The target was a TfoX N-terminal domain-containing protein from Acidihalobacter.

Target sequence: MAKPHPDSEFVAYVLELMQPLGPVRARRMFGGHGLFLDDRMFALIVHGTLYLKTDDQNRKAFERHGLPPFSYTARNRVVSIAYHQAPEDSLEDADAMRAWAQSARAASLRAAR

Starting minibinder sequence: DRELRELLRAVREGNFERVFREFRRLWRRRYGSDFPFNTPEELREFREFLRSLSEREFRSFYRDEIA

Computed backbone of the complex, before any changes:
Amino acid sequence: MAKPHPDSEFVAYVLELMQPLGPVRARRMFGGHGLFLDDRMFALIVHGTLYLKTDDQNRKAFERHGLPPFSYTARNRVVSIAYHQAPEDSLEDADAMRAWAQSARAASLRAAR
Amino acid sequence: DRELRELLRAVREGNFERVFREFRRLWRRRYGSDFPFNTPEELREFREFLRSLSEREFRSFYRDEIA
């Protein structure tokens, strides 16, 4: 009865790369997946693209690498949320993934403060 | 937080018409724009997402992403 989501293989791959962070849990949402650690969302996957949580402290690193935020159009204007595309290197190298995903996790923990 | 407690109660009671109305209102307040997903299929997925969250995950999602 359950057909795999089109992103299911990508989600599994990302979760494997993120294992060093701890028990990351994927929750199906909004035509994609939210990734949670310590009960907080720190990443999302939409249409095969991984986005990582940002805030004022880590956003510049993403911007310097030309990594755009997840965006949509409403009433003829672009709306962005604080999740920026992960660099392609992070998907090819576990050490890179750990560094970039840890930056997103830190942003999620700062939001709790 | 009164808004959070009321939303959590609505989710527990299955009152998703109220939940979606409040999430649209909160999203508009925070981002100045309409909630991005509004088709029946997207709302069904959002309902299933909210039902999948633990209470702690729901509280953090609400505070971090919606309110």

All structures and outcomes described here came from computational prediction, and none was measured in an assay.

## Mutant 1

Against the starting design, the mutant with R28→Q, E45→D, F46→K and E65→Q lost heavily on predicted affinity. It could not be placed reliably on the target. Originally, binder E65 in helix 4 formed a salt bridge with target K53 and a hydrogen bond with target Y83, while binder E45 hydrogen-bonded to the backbone of target G31. Neutralizing one glutamate and shortening the other may have outweighed any relief of repulsion between binder R28 and target R75.

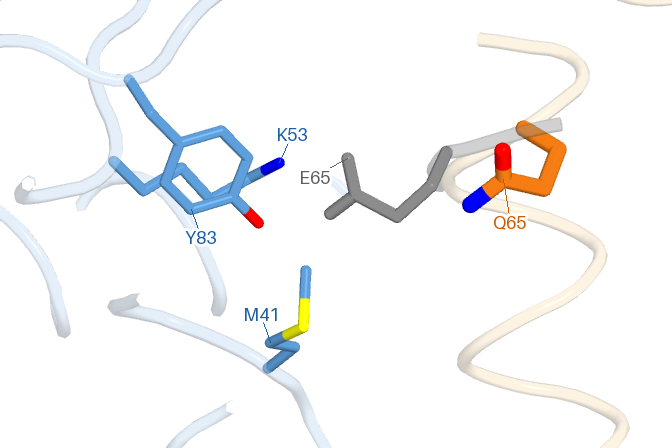
E65→Q laid onto the earlier design's pose, with the old side chain gray, the new one orange, and target M41, K53 and Y83 blue. The close-ups each come from a single predicted structure, whose polar contacts are dashed; a bond that most other predictions lack is treated as absent in the text.

## Mutant 2

Versus the starting design, the mutant with A10→L and E41→K was predicted to be the stronger binder, and it became the working design. The contacts did not explain the gain. Position 10 in helix 1 had no consistent target partner before or after, and binder K41 in helix 3 only brought a positive charge near target R28, normally an unfavorable pairing.

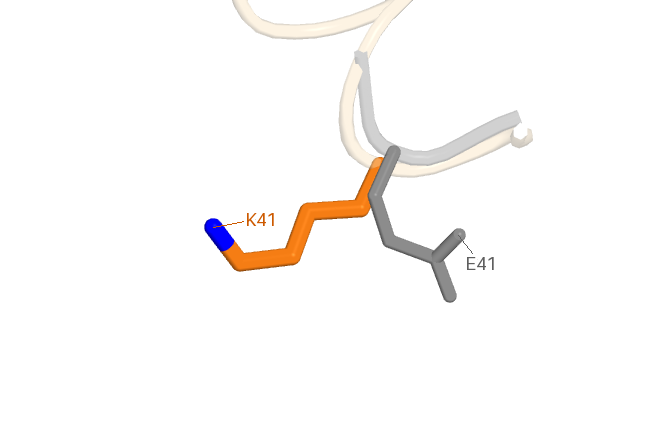
E41→K, with no target residue close enough to be drawn.

## Mutant 3

In comparison to the working design, the binder carrying D64→N and E65→F showed a large loss of predicted affinity. Both acids in helix 4 gave up salt bridges, to target R40 and K53 respectively. Binder N64 instead hydrogen-bonded to the backbone of target M41, and binder F65 lay against target M29, M41, L44, I81 and Y83. This broader nonpolar contact apparently could not replace the charge pairing.

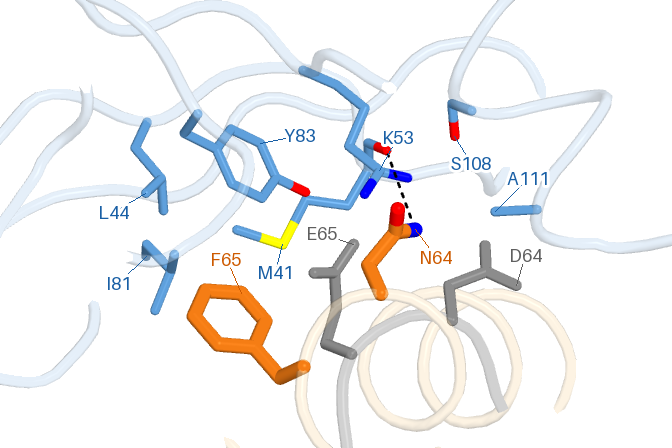
E65→F and D64→N, with target residues including M41, L44, K53, I81 and Y83.

## Mutant 4

The mutant with F49→M and E65→F lost to the working design by a wide margin on computed affinity. Binder F49 in helix 3 had covered target R27, R28, M29 and F36, whereas the flexible methionine reached only M29. Binder D64 took over the bonds from E65 to target K53 and Y83 but left target R40. Both the reduced packing and the missing acid plausibly contributed.

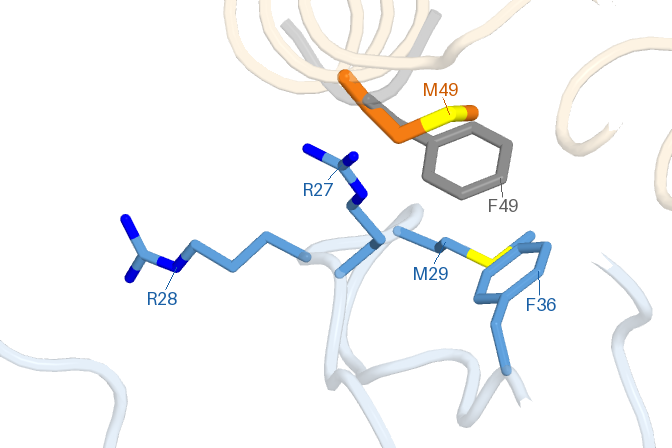
F49→M, with target R27, R28, M29 and F36.

## Mutant 5

With L53→Y and D64→W, the binder was expected to be much weaker than the working design, and its bound position was uncertain. Binder L53, in a loop, had rested against target R27 and F36, and binder D64 had paired with target R40. Tryptophan could not keep that salt bridge, and either bulky ring may have crowded the interface.

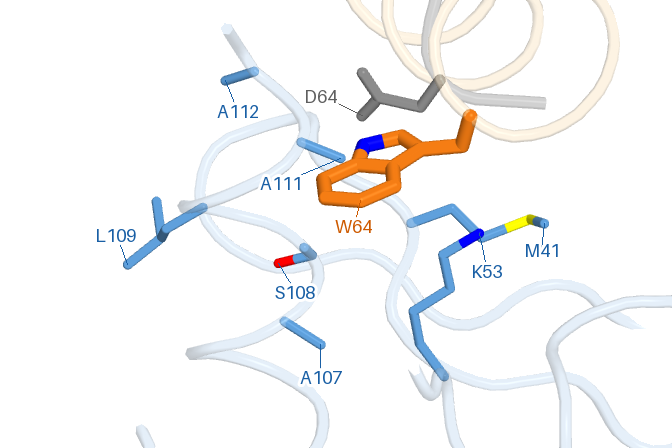
D64→W, with target residues including M41, K53, S108, A111 and A112.

## Mutant 6

The changes S52→A and E57→S brought a large drop in modelled affinity relative to the working design, leaving no dependable complex. Binder S52 had only grazed target R27, but binder E57 in helix 4 had formed salt bridges with target R25 and R27. A short, neutral serine could not supply these, which made position 57 the likelier cause.

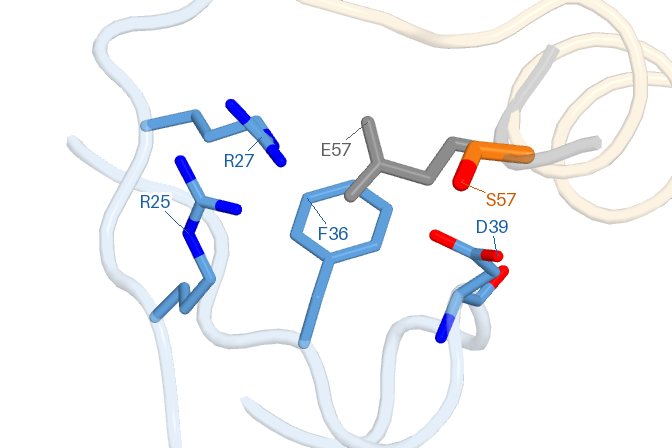
E57→S, with target R25, R27, F36 and D39.

## Mutant 7

Against the working design, the mutant with F37→L and F49→Y lost heavily on predicted affinity, and its placement was unresolved. Binder F37, in a loop, had touched target F30, and leucine removed that aromatic pairing. Tyrosine added a hydroxyl to the ring that had lain against target M29 and F36, where burying a polar group could be costly. Neither change was tested alone.

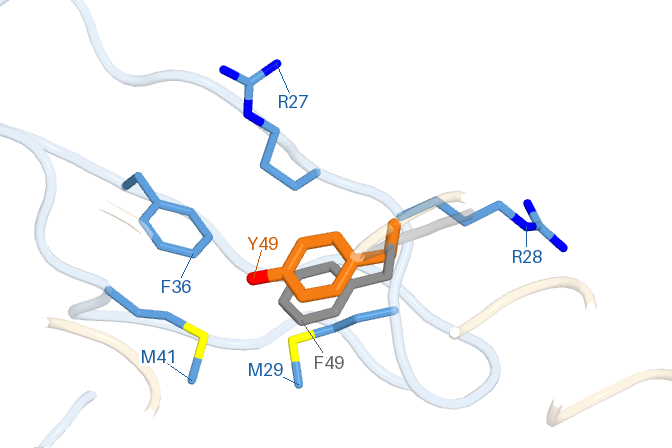
F49→Y laid onto the earlier design's pose, with target R27, R28, M29, F36 and M41.

## Mutant 8

Versus the working design, the mutant with S52→R and E57→M was predicted to bind far more weakly, with no trustworthy bound arrangement. Methionine roughly preserved the length of binder E57 but not its charge, and arginine added a positive charge at a position beside target R27. Together with mutant 6, this suggested that target R25 and R27 favored an acidic partner.

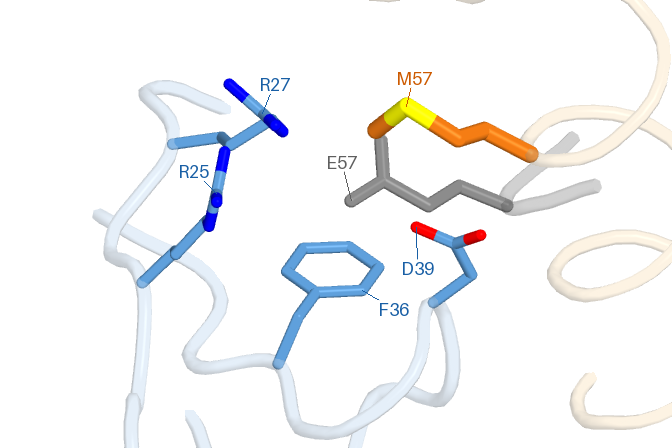
E57→M, with target R25, R27, F36 and D39.

## Mutant 9

In comparison to the working design, the binder carrying W27→Y and F49→Y showed a steep loss of computed affinity. Its new contacts could not be established. Binder W27 in helix 2 had both leaned on and hydrogen-bonded to target Y72, a geometry the smaller tyrosine might not reproduce. F49→Y, shared with mutant 7, could also have accounted for both losses.

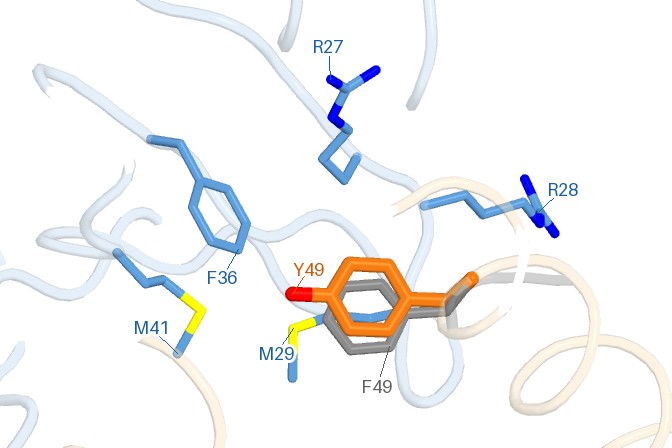
F49→Y superimposed on the earlier design's pose, with target R27, R28, M29, F36 and M41.

## Mutant 10

The mutant with P36→A, R56→Y, R63→L and E65→V fell far behind the working design on predicted affinity and had no reliable placement. Binder P36 and R56 had contacted target Y72 and D39, respectively, and binder R63 had hydrogen-bonded to the backbone of target A111 and A112. Leucine and valine side chains cannot form hydrogen bonds, so helix 4 presumably lost its polar links both there and at target K53 and Y83.

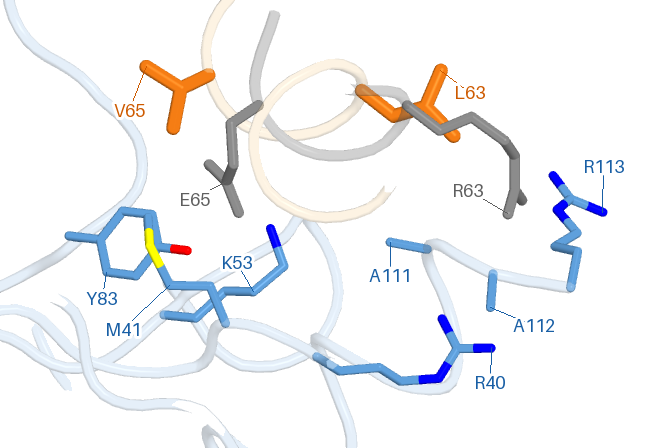
E65→V and R63→L, with target residues including R40, K53, Y83, A111 and A112.

## Mutant 11

With F37→L and E65→D, the binder was expected to be much weaker than the working design, and the complex was poorly defined. Aspartate kept the charge of binder E65 but, being one carbon shorter, may have fallen short of target K53 and Y83. Losing the binder F37 ring beside target F30, as in mutant 7, was another possible cause.

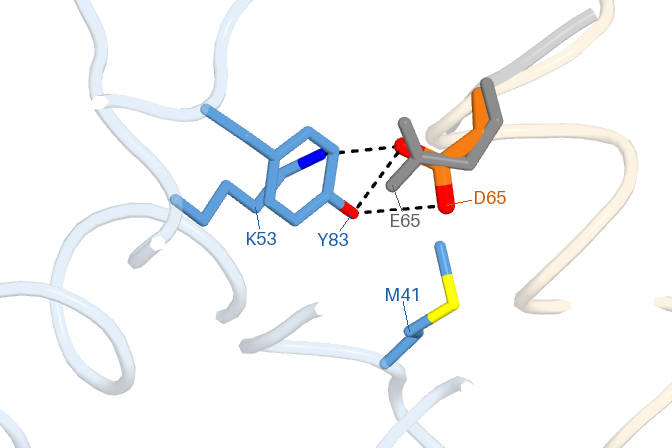
E65→D, with target M41, K53 and Y83.

## Mutant 12

The changes Y31→Q and R56→E produced a large loss of modelled affinity relative to the working design. Binder Y31 in helix 2 had sat against the hydrophobic target residues V79 and I81, whereas the polar glutamine merely brushed target S80. Binder E56 still touched target D39, now placing one acid against another. Lost packing and charge repulsion were both plausible explanations.

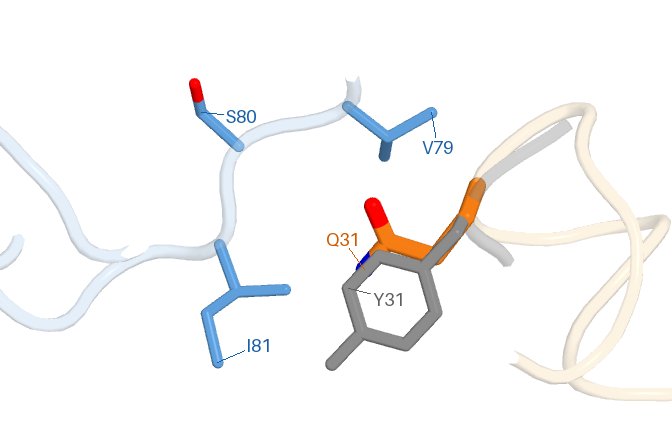
Y31→Q, with target V79, S80 and I81.

## Mutant 13

Against the working design, the mutant with N38→D and E42→F won on predicted affinity, and both changes were carried forward. Binder E42 in helix 3 had lacked a consistent partner, but phenylalanine packed against target F30. Binder Y31 also gained a backbone hydrogen bond to target R77. Loop position 38 made no lasting contact before or after, so the new aromatic pairing seemed the likelier contributor, although it was not isolated.

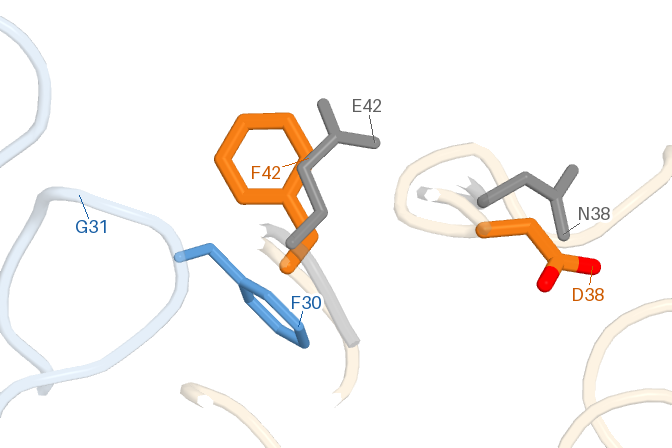
E42→F and N38→D, with target F30 and G31.

## Mutant 14

Versus the working design, the mutant with E3→V, L26→A, Y31→I and L43→Q was predicted to be the stronger binder, and all four changes were kept. Of these positions, only 31 engaged the target. Isoleucine retained the backbone hydrogen bond to target R77 and shifted its packing from target I81 to V79, a suitable partner for a branched nonpolar side chain.

The adjoining binder loop also exchanged contacts. Its G32 and S33 lost hydrogen bonds to target R77 and Y72, while its F35 left target F30 for Y72 and A74 and made a backbone hydrogen bond to Y72. This rearrangement may have helped, but the gain could not be assigned to one change.

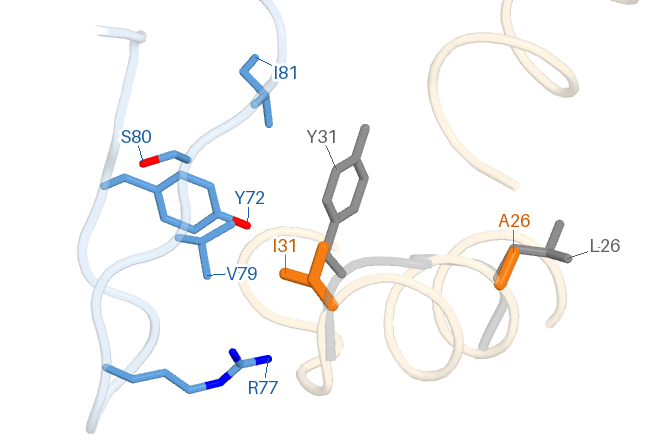
Y31→I and L26→A, with target Y72, R77, V79, S80 and I81.

## Mutant 15

In comparison to the working design, the binder carrying P36→L, D38→R, E45→Q and E48→R showed a large loss of predicted affinity. Binder L36 and Q45 maintained contact with target Y72 and F30, respectively, but binder F35 lost its hydrogen bond and packing with target Y72. Removing proline may have loosened the loop. The added net positive charge may also have been unfavorable on this arginine-rich target surface.

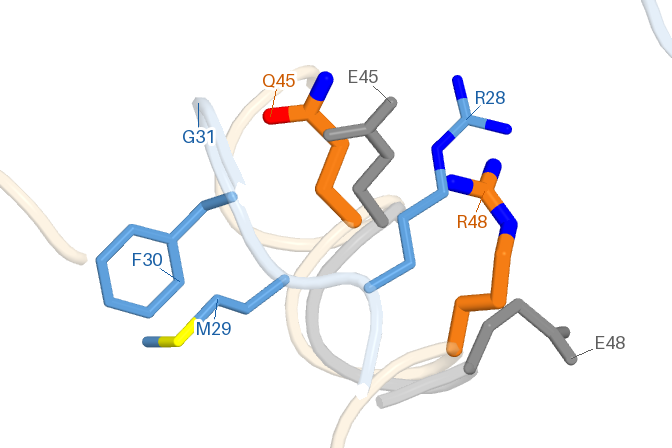
E45→Q and E48→R, with target R28, M29, F30 and G31.

## Mutant 16

The mutant with F35→Y, E45→D, F61→Y and E65→D lost heavily to the working design on computed affinity. Although each change was conservative, no dependable complex emerged. Hydroxyls were added where binder F35 had met target Y72 and A74 and where binder F61 had met target M41, and two contacting glutamates were shortened. As in mutant 11, reduced reach at position 65 may have contributed.

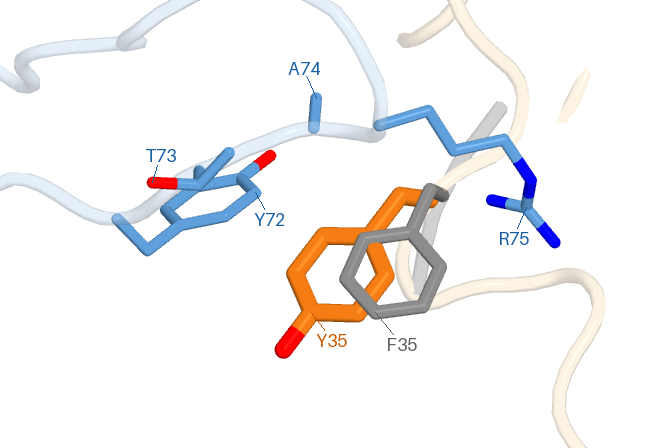
F35→Y laid onto the earlier design's pose, with target Y72, T73, A74 and R75.

## Mutant 17

With I31→V and G32→W, the binder was expected to be far weaker than the working design. Binder I31 had engaged target R77 and V79, and binder G32 had skimmed R77, but neither replacement held a consistent contact. Binder W27 and F35 also lost touch with target I81 and A74, respectively, and new packing on target R27, R28 and F30 did not compensate. Valine may have been too short, or tryptophan may have disrupted a turn that relied on glycine's flexibility.

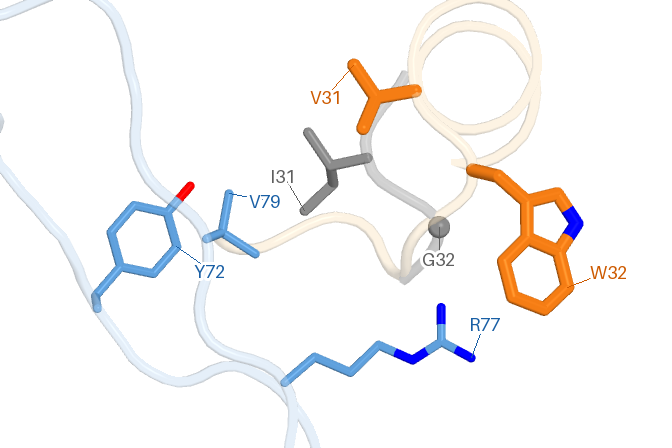
I31→V and G32→W, with target Y72, R77 and V79.

## Final design and target preferences

Mutant 14 was the best design overall and was predicted to bind far better than the starting design. It carried E3→V, A10→L, L26→A, Y31→I, N38→D, E41→K, E42→F and L43→Q.

Final sequence: DRVLRELLRLVREGNFERVFREFRRAWRRRIGSDFPFDTPKFQREFREFLRSLSEREFRSFYRDEIA

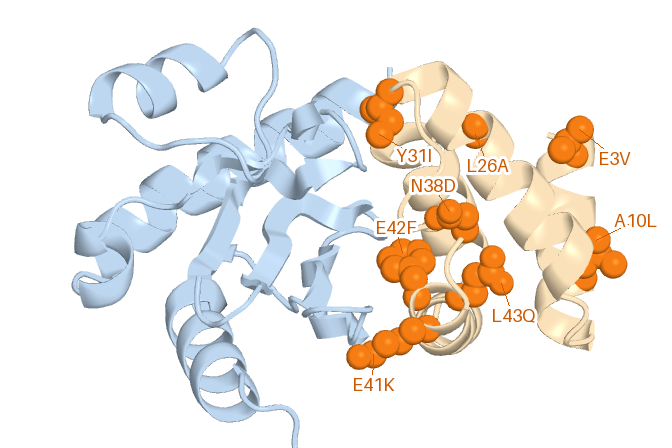
The final complex, with the target pale blue, the binder pale orange and the side chains that differ from the start as orange spheres.

Because every mutant combined changes, preferences at single positions remained inferences. The predictions favored acids along binder helix 4: E57 facing target R27, D64 facing target R40, and a full-length E65 reaching target K53 and Y83. They also favored nonpolar packing, with binder F49 and L53 against target F36, binder F61 against target M41, and binder F42 against target F30. Around target Y72, V79 and I81, they favored binder W27, a sizeable hydrophobic residue at 31, and a loop retaining G32, F35 and P36.

The predictions argued against neutralizing or shortening the helix 4 acids, replacing binder F37 or F49, adding hydroxyls to contacting phenylalanines, and placing bulky residues at binder loop positions 32 and 53. The favored mutants left these features intact and mostly changed positions that had made no consistent contact with the target.